# Nanobody variants against a bacterial YCII-related protein

The starting design is a nanobody (VHH) that sits against a largely helical surface of a bacterial YCII-related domain-containing protein.

Target: MNDSLPFYLVLAMRTPDFQPEAGVAHQAFLQDLIEQGLLELTGPFTDGSGGAYILRTTDIETATKIAHNDPLHITGSSTLTVHEWRAHRPRAGE

Starting design: QVQLVESGGGLVQPGGSLRLSCAASGFTFSDYIMTWVRQAPGKGPEWIATITDSGRPYYADSTKGRFTISRDNAKNTLYLQMTSLKPEDTALYYCARVDASTGGLRDLKYRGPGTQVTVSS

This is the structural model for those sequences.
Amino acid sequence: MNDSLPFYLVLAMRTPDFQPEAGVAHQAFLQDLIEQGLLELTGPFTDGSGGAYILRTTDIETATKIAHNDPLHITGSSTLTVHEWRAHRPRAGE
Amino acid sequence: QVQLVESGGGLVQPGGSLRLSCAASGFTFSDYIMTWVRQAPGKGPEWIATITDSGRPYYADSTKGRFTISRDNAKNTLYLQMTSLKPEDTALYYCARVDASTGGLRDLKYRGPGTQVTVSS
């Protein structure tokens, strides 16, 4: 992976107001991101505290706007934070 | 000044249909995510559906397949088409503007007064 287009890590940590129906709608939201080519990686944390997903987009403002469409944010089911992350895979044998 | 006014509620038999409208003024409607929420007597607010500024809808599982959220940005109006109504859908339905600073149904800063939907046999 190269540095030409940054990742935007979205952390979605559950709140006491978490609503399970927001989690179902969140899956539809993620599918929309896949269809737009905007989603790099997603998954829940195994301890049930929340989850994360990685956006491929141009800047933090765009990434934050996308994340704020998330039903988890809209319903207050999770607190979302967005981080610009210049990630790469460590080289093997080079 | 932000104003949201719902209409289209009423009394309907189980299995019936209603179309709710939410007339918006005092802000650039097309720039905002809009949502429908309902509240039945003795219950907390329940999220129903949200539509993004680009027109992408998301639904609570309890209403998916029966309710359709839509918007007409030229008319500054939000809609909720409800079909296959059940007695458990009886509630006050209100629309709200989703602001970036609020992430919860109890903290919706700009919401309408609501329109009553009563589903009774």

All structures and outcomes here are computed by a structure prediction model, and real binding may differ. Residues are numbered sequentially along each chain, without an antibody numbering scheme.

In CDR2, Tyr58 lies against target Ala28, Phe29 and Pro71, while Asp53 and Arg56 form salt bridges with target Lys65 and Asp32, respectively. Binder Ile33 and Thr52 meet target Asn69, binder Thr50 and Val98 meet target Ile74, and binder Leu105 touches target Thr75. The framework also takes part: Trp47 rests on target Ala25 and Thr75, and Ala60 and Asp61 touch target Glu21, which lies near the like-charged binder Glu46.

Candidate 1. The mutations are I33L in CDR1 and G104Q in CDR3. Ile33 contacts target Asn69, and Gly104 grazes target Ile74, Thr75 and Gly76. With these changes, the nanobody is predicted to bind less tightly than the starting design, which remains the working design. The model cannot place the variant reliably, so its contacts do not show which mutation is responsible.

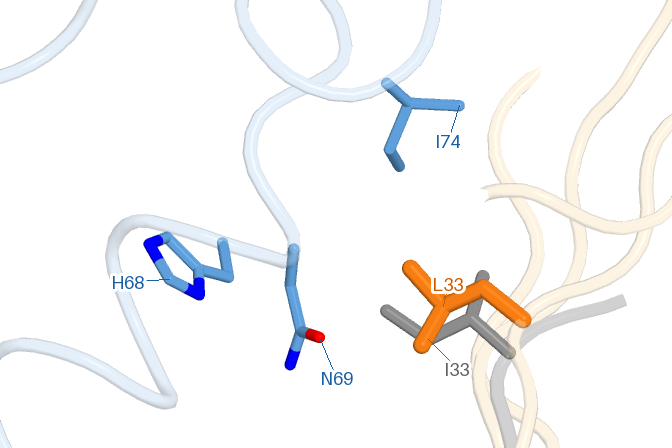
I33L near target His68, Asn69 and Ile74, with the old side chain in gray, the new one in orange and target residues in blue. The close-ups each come from a single predicted structure, whose polar contacts are dashed; a bond that most other predictions lack is treated as absent in the text.

Candidate 2. Y58F and Y59F remove the hydroxyls of adjacent CDR2 tyrosines. Besides its ring contacts, Tyr58 hydrogen-bonds to target Asp32, whereas Tyr59 only brushes target Ala25. The variant is modelled as a worse binder than the working design and is dropped. No dependable pose emerges. Phenylalanine cannot make the Asp32 bond, but the pair does not establish that as the cause.

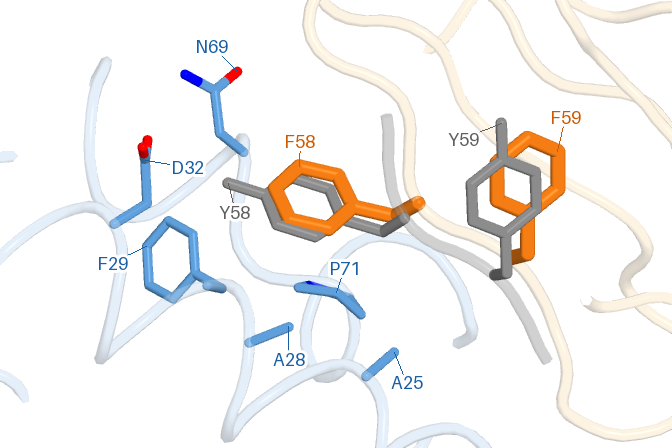
Y58F and Y59F with target Ala25, Ala28, Phe29, Asp32 and Pro71.

Candidate 3. G103P replaces a CDR3 glycine that only skims target His73, Ile74 and Gly76. According to the model, the mutation likely enhances binding, and it enters the working design. Pro103 rests against target His73 and Ile74. Binder Ala100 gains contact with target His68 and a backbone hydrogen bond to His73, and binder Asp61 gains a backbone hydrogen bond to target Glu21. Proline adds nonpolar surface and restricts the backbone, which probably holds the loop in a shape that fits this site.

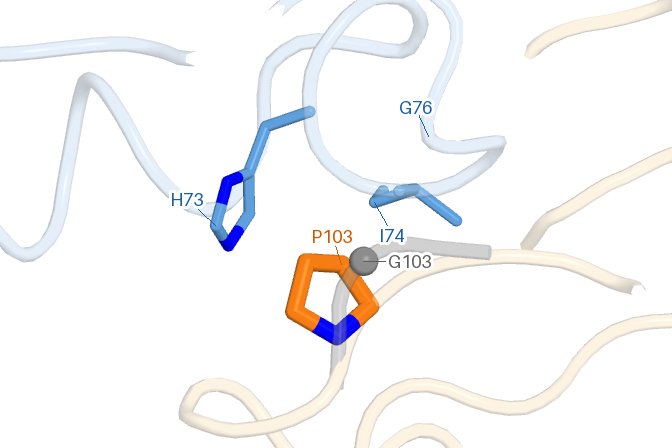
G103P beside target His73, Ile74 and Gly76.

Candidate 4. R56H is combined with G104V. Arg56 lies against target Asp32 in a salt bridge, and Gly104 now shares a main-chain hydrogen bond with target Ile74. Following these mutations, the nanobody is expected to bind far less tightly, and neither is kept. Its placement is uncertain. Histidine, shorter and mostly neutral, probably loses the salt bridge, and valine may crowd the loop's close approach to the target.

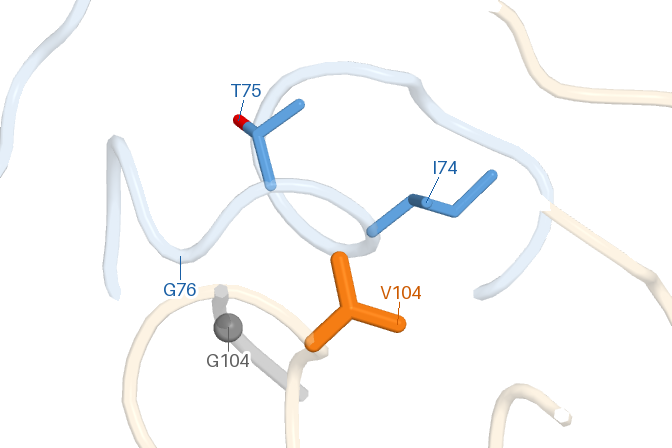
G104V with target Ile74, Thr75 and Gly76.

Candidate 5. D53T and P103D replace the aspartate paired with target Lys65 and the proline against target His73 and Ile74. This variant is a far worse predicted binder than the working design and is set aside. It has no reliable pose. Loss of the charge pair, loss of the proline's rigidity and nonpolar contact, or both could account for the result.

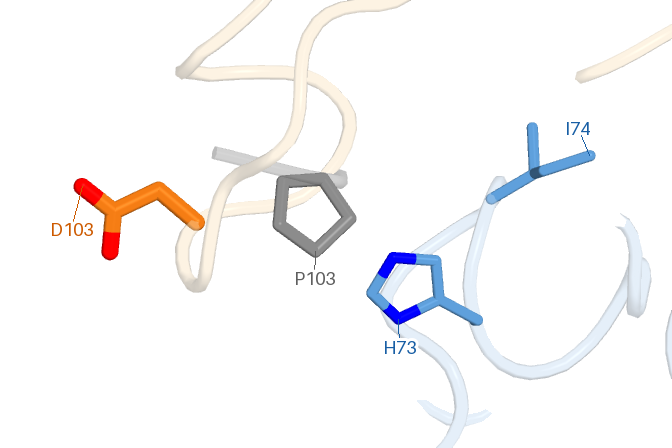
P103D near target His73 and Ile74, with the variant laid onto the earlier design's pose.

Candidate 6. Y58W enlarges the ring that touches target Ala28, Phe29 and Pro71 and removes the hydroxyl bonded to Asp32. The model suggests little effect on binding, so Tyr58 stays. Trp58 keeps the ring contacts and reaches target Ala25, but lacks the hydrogen bond. Binder Trp47 and Leu105 gain contact with target Glu21 and Gln19, respectively, while binder Thr52 and Arg56 lose their packing against Asn69 and Asp32. The gains and losses plausibly cancel.

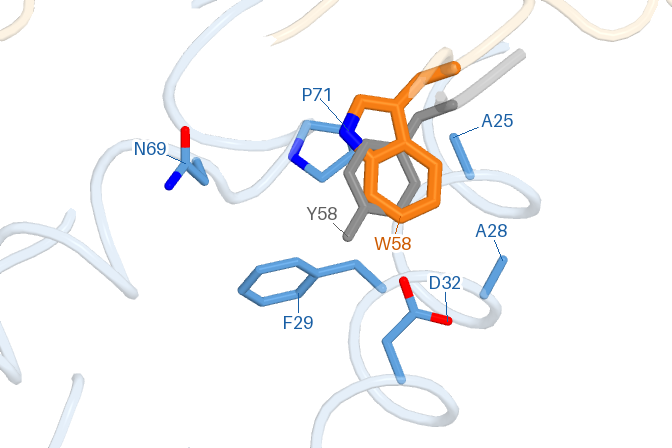
Y58W among target Ala25, Ala28, Phe29, Asp32 and Pro71.

Candidate 7. T52L replaces a small polar CDR2 residue that touches target Asn69. With leucine here, the nanobody is predicted to bind far more tightly, and the working design now carries G103P and T52L. Leu52 still meets target Asn69, while binder Arg56 loses its packing against target Asp32 but keeps the salt bridge. The contacts alone do not explain so large a gain, though the longer nonpolar side chain may fill the space better.

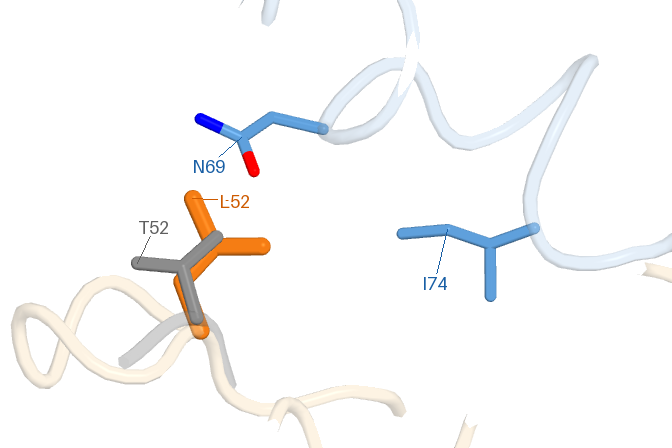
T52L next to target Asn69 and Ile74.

Candidate 8. T102R puts a long, positively charged side chain in place of a CDR3 threonine with no consistent target contact. The variant is modelled as about as good a binder as the working design and is not adopted. Arg102 finds no lasting partner either, which probably explains why the change is tolerated.

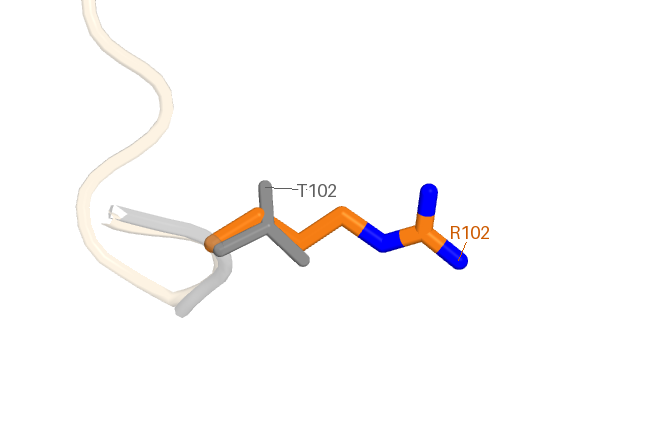
T102R, with no target residue close enough to be drawn.

Candidate 9. Y58V substitutes a short, branched side chain for the tyrosine that contacts target Ala28, Phe29, Pro71 and Asp32. By the model's account, this likely diminishes binding greatly, and Tyr58 is retained. No trustworthy pose results. Valine is hydrophobic, but presumably too small to span the patch covered by tyrosine or tryptophan.

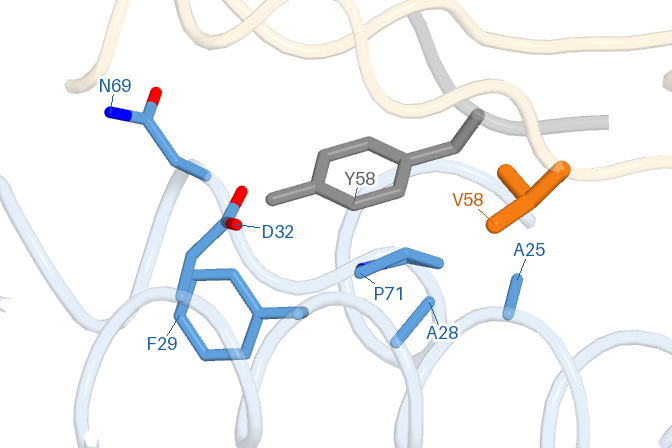
Y58V with target Ala25, Ala28, Phe29, Asp32 and Pro71.

Candidate 10. V98I slightly lengthens a CDR3 side chain that leans on target Ile74. After this mutation, the nanobody is expected to bind about as tightly as the working design, which keeps Val98. Ile98 touches the same residue, so the extra carbon appears to fit without adding anything useful.

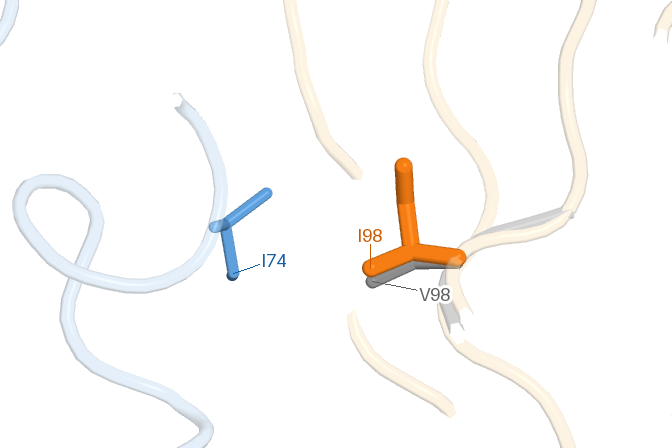
V98I beside target Ile74.

Candidate 11. A100T alters the CDR3 alanine that touches target His68 and makes a backbone hydrogen bond to His73. The variant is computed to be a comparable binder, and the working design is unchanged. Thr100 preserves both interactions, suggesting that they tolerate a modestly larger side chain.

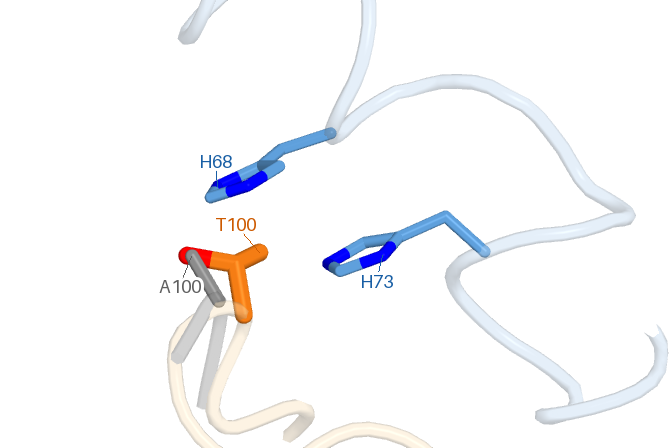
A100T near target His68 and His73.

Candidate 12. T50K and A100I replace the threonine against target Ile74 and the alanine beside target His68 and His73. The model indicates that the pair likely weakens binding greatly, and it is discarded. The binding geometry is unresolved. Lysine may force a charge against the nonpolar Ile74, or isoleucine may be too bulky beside the histidines; neither is tested alone.

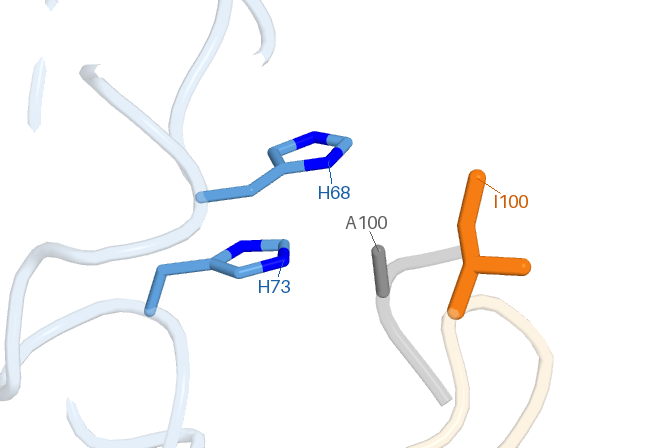
A100I near target His68 and His73, with the variant laid onto the earlier design's pose.

Candidate 13. I33V shortens the CDR1 isoleucine, which in the working design contacts target Ile74. The resulting nanobody is predicted to bind about as tightly as before, and Ile33 stays. Val33 only grazes target Asn69 and Ile74, while binder Arg56 and Asp61 gain packing against target Asp32 and Val24, respectively. These small adjustments may offset the looser fit.

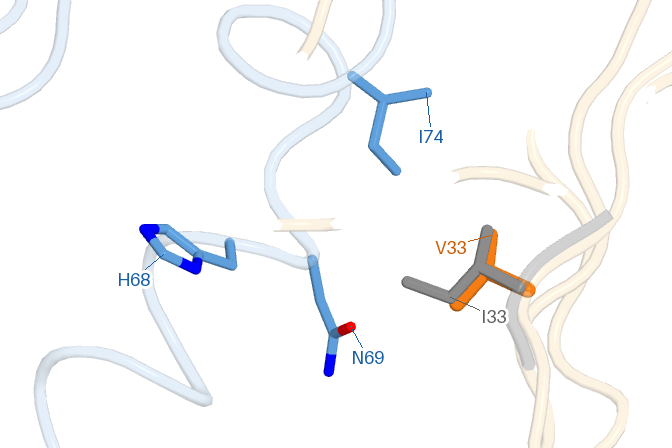
I33V with target His68, Asn69 and Ile74.

Candidate 14. A100S and L105I both fall in CDR3, where Ala100 meets target His68 and His73 and Leu105 touches target Thr75. The variant is a better predicted binder and becomes the working design. Ser100 keeps the alanine's interactions, and Ile105 contacts target Gln19 instead of Thr75. Binder Asp61 gains a main-chain hydrogen bond with target Glu21 and contact with Val24. A slight reseating of the nanobody may underlie the gain, which cannot be assigned to either mutation alone.

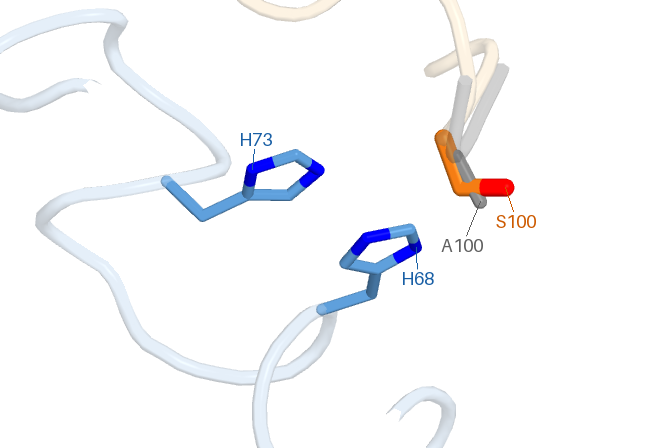
A100S beside target His68 and His73.

Candidate 15. L52T restores threonine where leucine meets target Asn69, and G104R replaces the glycine bonded to the backbone of target Ile74. According to the model, these mutations likely reduce binding sharply, and they are not carried forward. The variant cannot be placed with confidence. Undoing T52L probably contributes, but earlier designs hold a pose with Thr52, so crowding by Arg104 is also suspect.

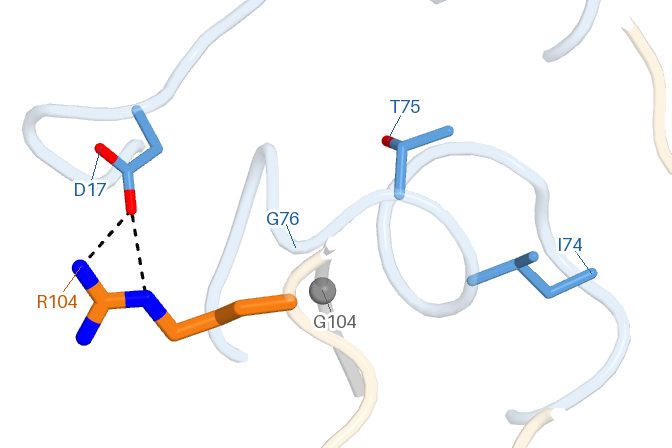
G104R with target Asp17, Ile74, Thr75 and Gly76.

Candidate 16. Y58A removes the side chain that now covers target Ala25, Ala28, Phe29 and Pro71 and hydrogen-bonds to Asp32. Following this mutation, the nanobody is expected to bind far less tightly, so the working design stands. The variant adopts a different pose, with Ala58 against target Val24. The large ring therefore seems to help set the nanobody's orientation.

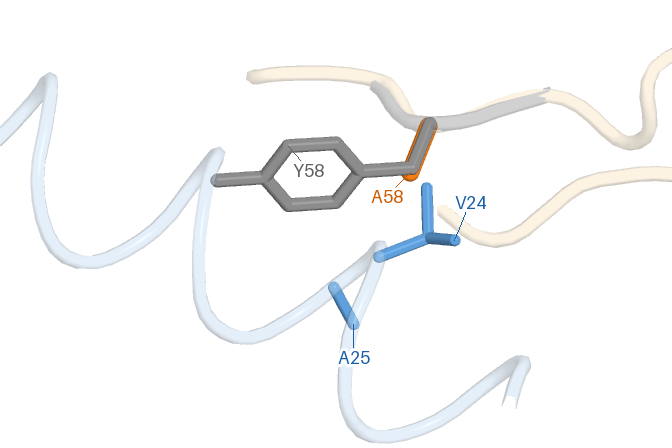
Y58A near target Val24 and Ala25, with the old binder laid onto the new pose.

The best design overall is candidate 14. It carries T52L, A100S, G103P and L105I, has a confidently modelled interface, and is predicted to bind far better than the starting design.

Final design: QVQLVESGGGLVQPGGSLRLSCAASGFTFSDYIMTWVRQAPGKGPEWIATILDSGRPYYADSTKGRFTISRDNAKNTLYLQMTSLKPEDTALYYCARVDSSTPGIRDLKYRGPGTQVTVSS

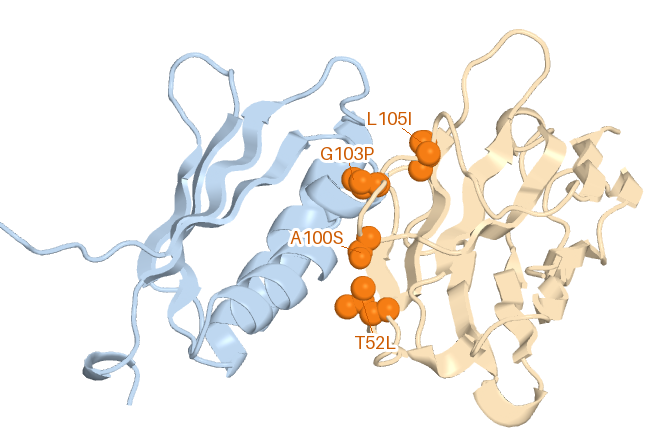
The final complex, with the target in pale blue, the binder in pale orange and side chains that differ from the start as orange spheres.

Against this target, the predictions favor a large aromatic residue, tyrosine or tryptophan, at binder position 58 over target Ala25, Ala28, Phe29 and Pro71. They also favor leucine at 52 against target Asn69, proline at 103 beside target His73, and Ser100 together with Ile105. Around these, binder Ile33, Thr50 and Val98 surround target Ile74, framework Trp47 and Asp61 extend the interface, and binder Asp53, Arg56 and Arg106 pair with the opposite charges of target Lys65, Asp32 and Asp17.

Valine and isoleucine perform similarly at binder positions 33 and 98, as do threonine and arginine at 102. The model most clearly disfavors a small residue at 58. On the weaker evidence of paired mutations, it also argues against replacing Gly104, placing lysine at 50 or a bulky residue at 100, and giving up the charges at 53 and 56.